# Exploring a nanobody's interface with a DUF3572 protein

The target is a DUF3572 domain-containing protein from Aurantimonas sp. CSK15Z-1: MRRGGGEGDGEAEARAVARAILTWLAGEPDLLGRFLAISGARPDTLRGSVDDPGFLAGLVDFLMAHEPSLLAFCEATATPPERVVAAHYRLSGPAVDGS

The starting binder is a 119-residue nanobody: EVQLLESGGGLVQPGGSLRLSCAASGRTSGTLIMAWFRQAPGKERELVSEILALVWTNYADSVKGRFTISRDNSKNTLYLQMNSLKPEDTAVYYCNALAQENGRFVAYWGQGTLVTVSS

Here is the predicted structure of the unmutated complex.
């Protein structure tokens, strides 16, 4: 019996991880500036970005590309690194089929 | 929780300037985006400007070049410098904070400060 959610706990959890990354980056001005400099897509508003799937995937990808930053985030927020890895695979949807 | 208190509104002539302040207090850690919204009589509330950390700002087209958002982290205070004011800027201005709580974002609002631009 389905409860109607195709975006079960896994997708919601992945978005929550990405949002935690953004919140953590807000206290890391140098890293945040680097992310914004390499981000090619920007939503019309900053507050819209927290719900944009591409922006959220980009946040996770950014942290995954630099292990020291990933580990710093995980330590600071008590987030197991495997949760970030899981979020990466969930939020990078089109690449899953192409690769 | 976050409490927001706006100040600095008032009556000003067209072409004049005002600076709005928004003092944030309470549990301000986790606050991601701060913003100014405004609501003119009979209209829907609209985003005026927003800031993420100190590096990313956004402005409504109608205020670009005239308004400047800024933030003083040492005072937990958000500012809006409003120059070259026009009658259409007349509105109640609201401070807003978007904070992360338990994996969700929660919006907090001030009570507003009235800006009237009239000759």
């Amino acid at each position: 019996m389905r409860r109607g959610g195709g975006e079960g706990d896994g997708e919601a959890e992945a978005r929550a991880v990405a949002r935690a990354i953004l919140t953590w980056l807000a206290g890391e001005p140098d890293l945040l500036g680097r992310f914004l400099a390499i981000s090619g897509a920007r939503p019309d508003t900053l507050r819209g970005s927290v719900d944009d799937p591409g922006f959220l995937a980009g946040l996770v990808d950014f942290l995954m590309a630099h292990e020291p930053s990933l580990l710093a985030f995980c330590e600071a927020t008590a987030t197991p690194p495997e949760r970030v890895v899981a979020a990466h695979y969930r939020l990078s949807g089109p690449a899953v089929d192409g690769s | 929780e976050v409490q927001l208190l706006e100040s600095g509104g008032g009556l000003v002539q067209p072409g004049g300037s005002l600076r709005l302040s928004c003092a944030a207090s309470g549990r301000t850690s986790g606050t991601l985006i701060m913003a100014w919204f405004r609501q003119a009589p009979g209209k829907e509330r609209e985003l005026v400007s927003e800031i993420l950390a100190l590096v990313w700002t956004n402005y409504a087209d109608s205020v670009k070049g005239r308004f400047t958002i800024s933030r003083d982290n040492s005072k937990n205070t958000l500012y809006l410098q409003m120059n070259s004011l026009k009658p259409e800027d007349t509105a109640v201005y609201y401070c807003n904070a978007l904070a992360q709580e338990n994996g969700r974002f929660v919006a907090y609002w001030g009570q507003g400060t009235l800006v009237t631009v009239s000759s």

The site is largely helical. It combines the target's hydrophobic L22, L32, L36, L46 and V50 with prolines P29 and P43, polar T23, and charged R19, D44 and R47. The nanobody meets it with its three binding loops, CDR1 to CDR3, and part of its framework.

All structures and binding outcomes here are computed predictions, with no measurement behind them. Each trial alters the current lead, the best design so far. Numbering runs sequentially along each chain, without an antibody scheme, and residues are the binder's unless marked as the target's.

## Trial 1: N58S and L98F

What happens with serine in CDR2 and phenylalanine in CDR3?

Result: Predicted affinity increases greatly, and both substitutions are kept. F98 retains leucine's contact with target R47 and also reaches target V50, while S58 gives up asparagine's hydrogen bond to the target's D44 backbone. An aromatic ring plausibly suits both arginine and valine, but neither substitution can be credited alone.

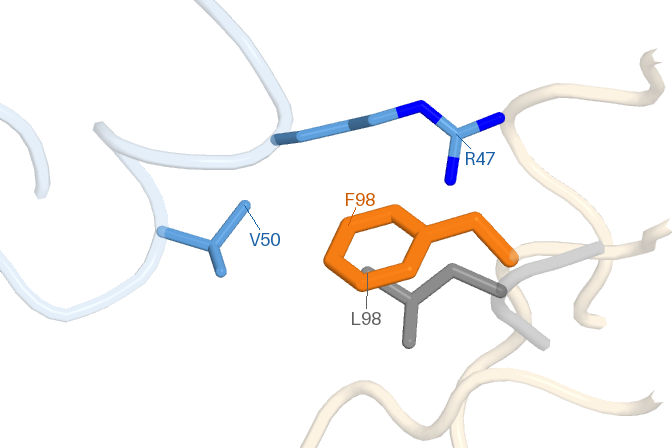
L98F beside target R47 and V50, with the old side chain gray, the new one orange and target residues blue. Throughout, dashed lines are the polar contacts of just the one model drawn; the description keeps to bonds found in a majority of the models.

## Trial 2: Q100L

How does leucine compare with glutamine in CDR3?

Result: It ranks higher and joins the current lead. Glutamine touches target R19 and hydrogen-bonds to target T23; leucine drops that bond and lies against target R19 and A20. Nonpolar packing seems the better fit here.

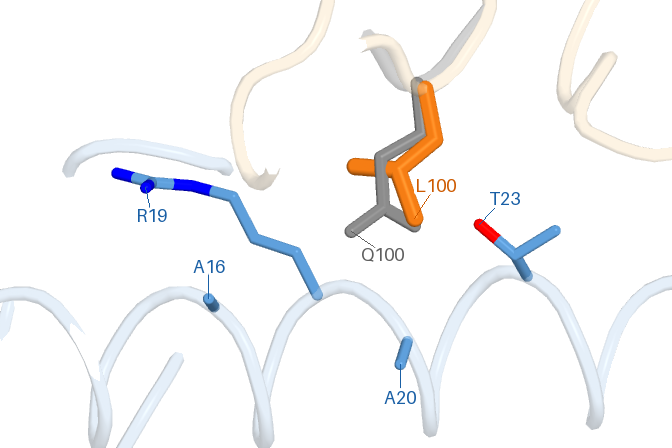
Q100L with target A16, R19, A20 and T23.

## Trial 3: F98I and F105T

What if two CDR3 rings become smaller, branched side chains?

Result: The predicted effect is strongly negative, and the pair is dropped. In the current lead, F98 covers target R47 and V50, and F105 covers target R19, L22 and V50. The variant cannot be placed reliably. Lost hydrophobic bulk is a likely cause, though each substitution's share is unknown.

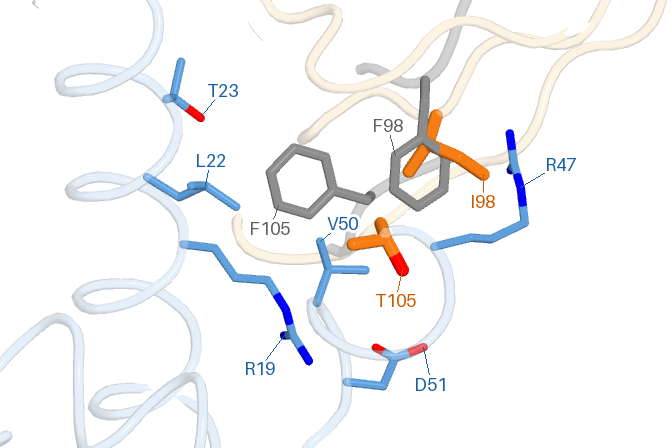
F98I and F105T with target R19, L22, R47 and V50.

## Trial 4: G103V

Does replacing a CDR3 glycine with valine matter?

Result: Predicted affinity decreases, so glycine stays. Valine keeps the backbone hydrogen bond to target R19 and adds contact with target A16, while R104 no longer sits near that arginine's like charge. These contacts do not explain the loss; perhaps the loop needs glycine's flexibility.

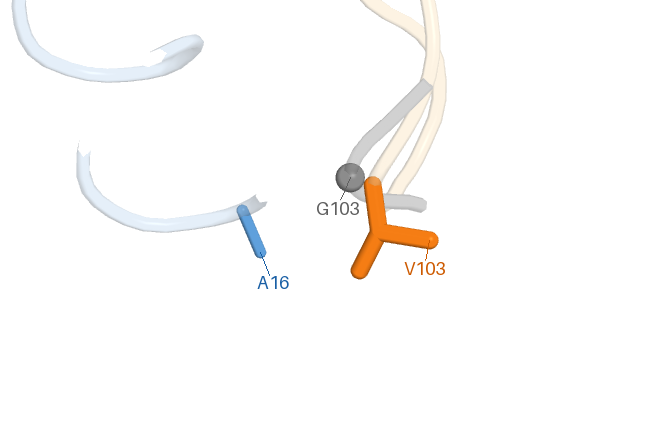
G103V beside target A16.

## Trial 5: W56M and F105Y

How do methionine in CDR2 and tyrosine in CDR3 fare together?

Result: The pair ranks lower and is set aside. W56 spans target P29, L32, G33, L36 and P43, whereas the narrower methionine misses target P29 and G33. Y105 preserves phenylalanine's packing and adds hydrogen bonds to the target's T23 and R19 backbone. Reduced coverage at 56 may be responsible, but this trial cannot isolate it.

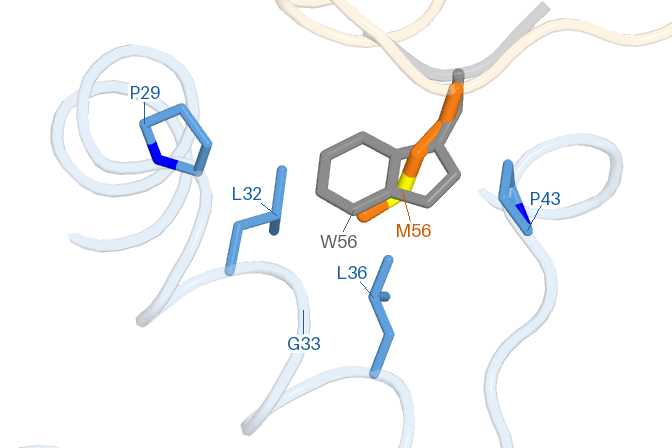
W56M with target P29, L32, G33, L36 and P43.

## Trial 6: G30T

What does threonine do in place of a CDR1 glycine?

Result: Predicted affinity is essentially unchanged, and G30 remains. Either residue only grazes target T23, suggesting a position at the interface's edge.

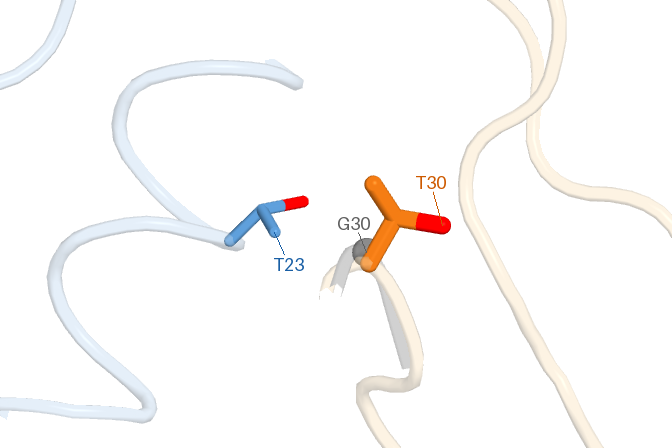
G30T near target T23.

## Trial 7: E50M

What follows when a CDR2 glutamate becomes methionine?

Result: This is expected to reduce affinity sharply and is discarded. E50 forms a salt bridge with target R47, which neutral methionine cannot replace. The variant has no dependable binding geometry, consistent with that charge pair anchoring the complex.

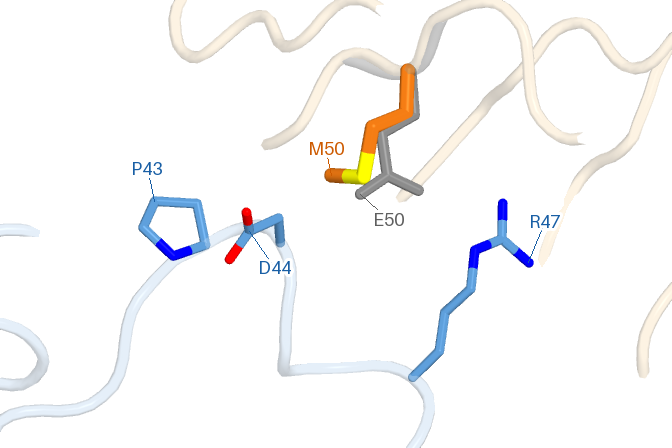
E50M, overlaid on the earlier design's pose, with target P43, D44 and R47.

## Trial 8: I33E

How does a negative charge fare in CDR1?

Result: It is strongly disfavored by the calculation, so I33 stays. Glutamate rests against target R47 as isoleucine does and adds a salt bridge, while V55 loses contact with target P29. With E50 already pairing with that arginine, a second acid may not repay the cost of shedding its water.

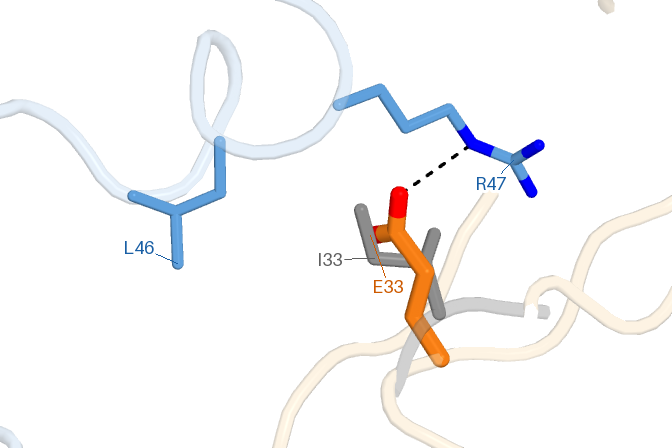
I33E with target L46 and R47.

## Trial 9: A35Q

What if a CDR1 alanine grows into glutamine?

Result: The variant ranks far lower and is dropped. Alanine just brushes target R47, and glutamine finds no lasting partner. The binder shifts, gaining some contacts but breaking E50's salt bridge to target R47. The longer side chain may crowd this region.

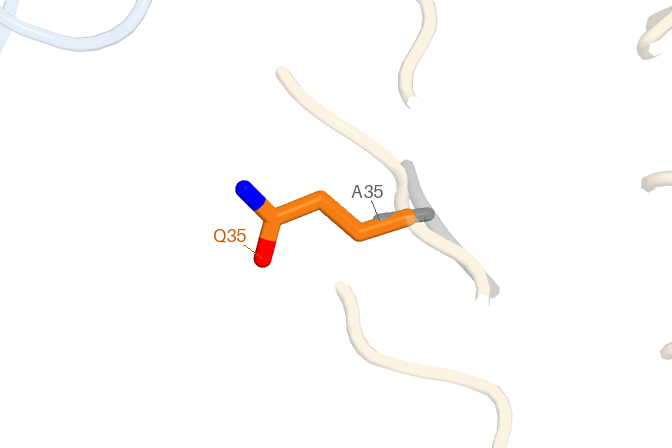
A35Q, with the old binder overlaid on the new pose.

## Trial 10: A53G

What comes of removing a methyl group from CDR2?

Result: The substitution is expected to enhance affinity and is carried forward. Alanine's contact with target A26 mostly disappears, but neighboring L54 now settles against target G27 and P29. Glycine may let the loop fit the surface more closely.

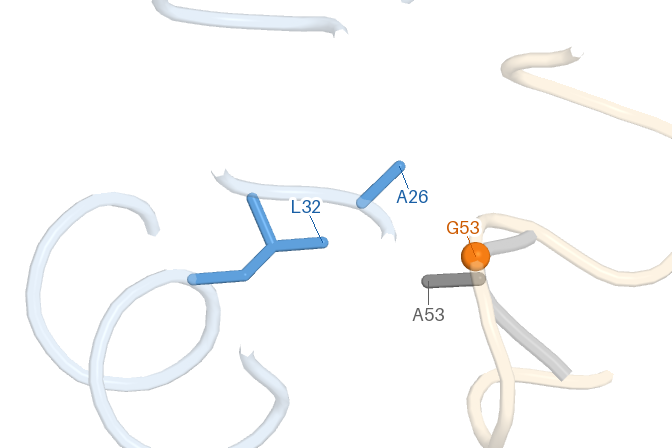
A53G with target A26 and L32.

## Trial 11: G30D

How does aspartate compare with glycine in CDR1?

Result: The predicted effect is about neutral, and the current lead stands. Like glycine, aspartate only skims target T23, so its charge probably remains in water.

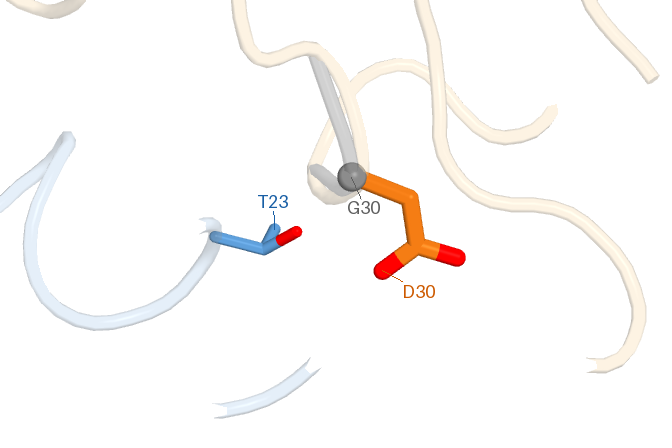
G30D near target T23.

## Trial 12: G30D and F105Y

What happens when that aspartate accompanies tyrosine in CDR3?

Result: The pair ranks about level, and neither is kept. D30 stays marginal, while Y105 retains packing against target R19, L22 and V50 and hydrogen-bonds to the target's T23 and R19 backbone. Those bonds may merely replace bonds to water. Since G30D alone changes little, F105Y looks neutral too, pointing to W56M as the likelier cost in trial 5.

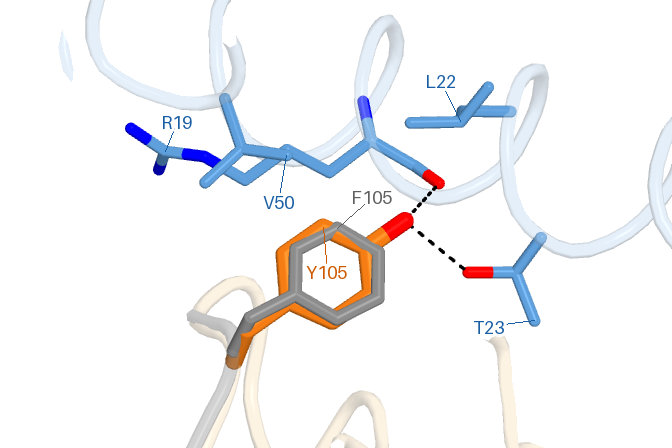
F105Y with target R19, L22, T23 and V50.

## Trial 13: L52I

Does moving a side chain's branch point matter in CDR2?

Result: Predicted affinity decreases, so leucine is retained. Isoleucine still meets target P43 and L46 but misses target L32. W56 also loses target P43, although the binder's L32 gains target L46. Both isomers are hydrophobic, so shape probably makes the difference.

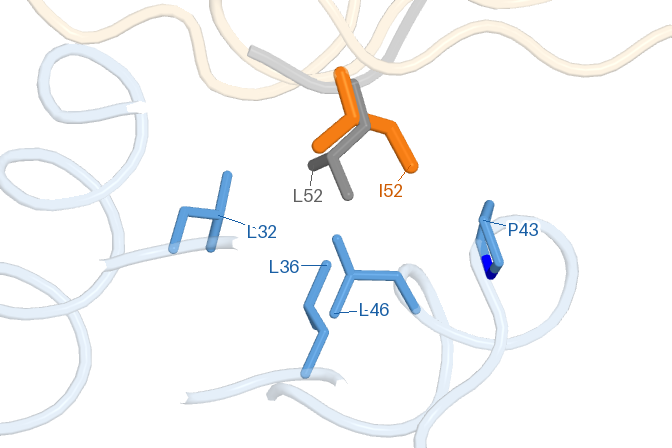
L52I with target L32, L36, P43 and L46.

## Trial 14: N102G and F105Y

What do glycine and tyrosine do together in CDR3?

Result: Predicted affinity holds roughly steady, and neither is adopted. Position 102 has no persistent target contact as asparagine or glycine. Y105 again adds its hydrogen bonds to target R19 and T23 without evident benefit.

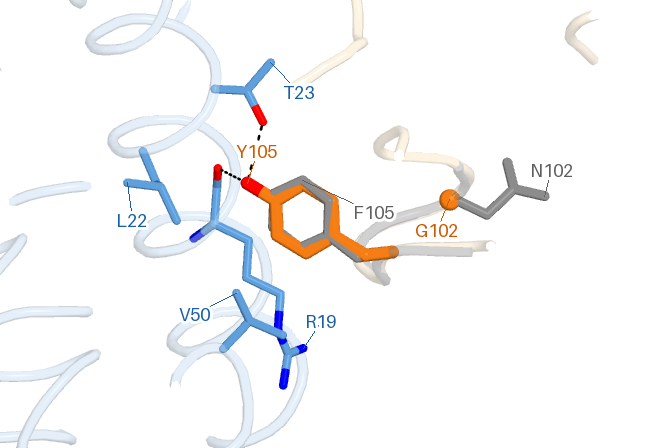
N102G and F105Y with target R19, L22, T23 and V50.

## Trial 15: F98E

What if a CDR3 ring gives way to an acid?

Result: Predicted affinity decreases steeply, and F98 stays. Glutamate forms a salt bridge with target R47 but loses the ring's contact with target V50. The binder shifts, and among other rearrangements F37 leaves target R47. As at position 33, added charge seems a poor trade for nonpolar packing.

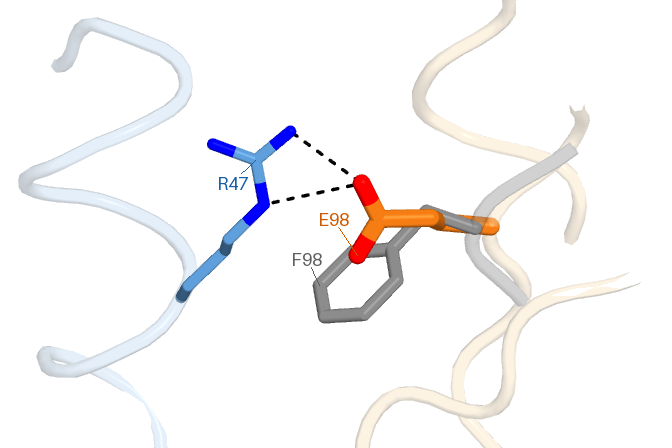
F98E beside target R47, with the old binder overlaid on the new pose.

## Trial 16: N96L

How does leucine compare with asparagine in CDR3?

Result: It is heavily disfavored by the calculation and is not kept. N96 hydrogen-bonds to target R47; leucine is similar in size but has no side-chain acceptor, and no trustworthy complex emerges. The arginine appears to need this polar partner.

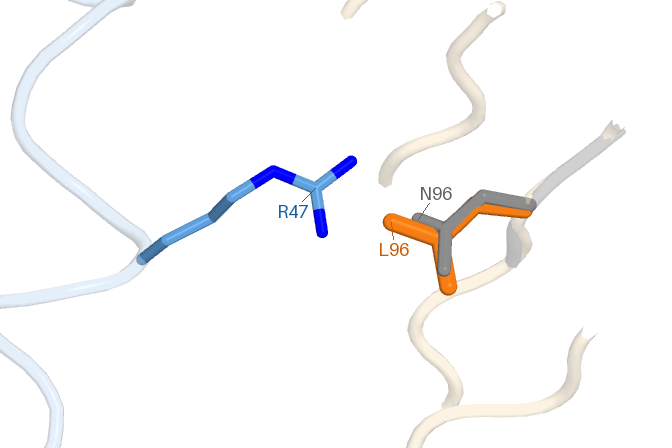
N96L, overlaid on the earlier design's pose, beside target R47.

## Trial 17: V55G

What happens when a CDR2 valine becomes glycine?

Result: The predicted effect is negative, so valine remains. V55 leans on the ring of target P29, while glycine makes no stable contact. Losing that small hydrophobic patch is the likely cost.

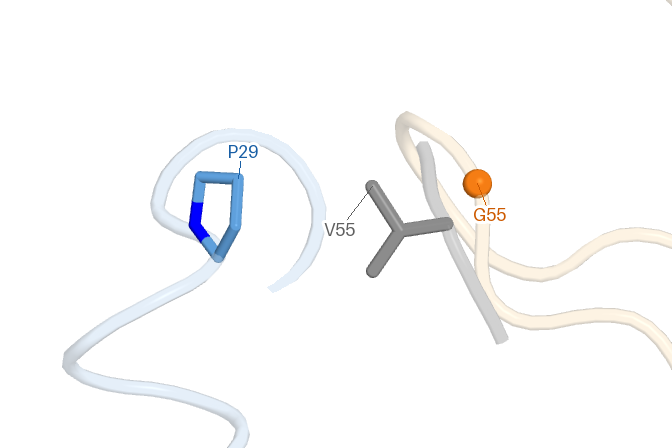
V55G beside target P29.

## Trial 18: E50H

How does histidine fare in place of the CDR2 glutamate?

Result: It ranks far lower, and E50 stays. Histidine hydrogen-bonds to the target's P43 backbone and touches target D44, but target R47 loses both the salt bridge and its contact with F37. Together with E50M, this suggests the position needs negative charge.

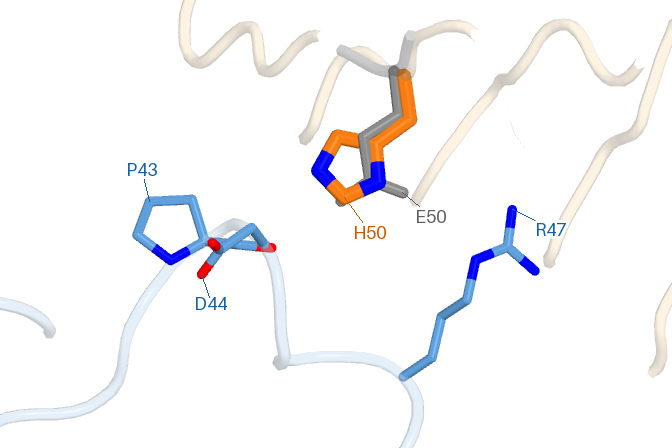
E50H with target P43, D44 and R47.

## The final design: A53G, N58S, L98F and Q100L

The best design ranks far higher than the start, and its interface is predicted with confidence: EVQLLESGGGLVQPGGSLRLSCAASGRTSGTLIMAWFRQAPGKERELVSEILGLVWTSYADSVKGRFTISRDNSKNTLYLQMNSLKPEDTAVYYCNAFALENGRFVAYWGQGTLVTVSS

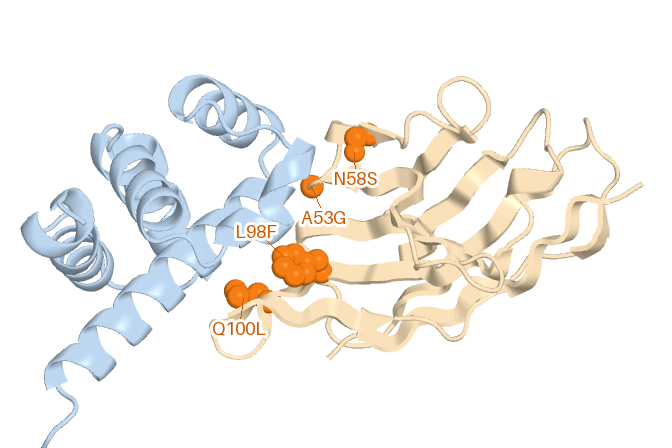
The final complex, with the target pale blue, the binder pale orange, and the changes A53G, N58S, L98F and Q100L as orange spheres.

## What this target wants from a binder

The predictions favor a mixed setting for target R47: an acid at 50, a hydrogen-bond acceptor at 96, and nonpolar packing from I33, F37 and F98, with position 35 kept small. They disfavor removing either polar partner or adding acids at 33 or 98, even when new salt bridges form.

In CDR2, they favor leucine's shape at 52, valine at 55 and probably a broad ring at 56, with glycine at 53 apparently helping L54 reach the target. Near target R19, they favor leucine at 100, glycine over valine at 103, and probably an aromatic at 105, where phenylalanine and tyrosine look equivalent. Positions 30 and 102 seem to offer little. Overall, the predictions reward extending well-fitted hydrophobic contact while preserving the polar partners of target R47.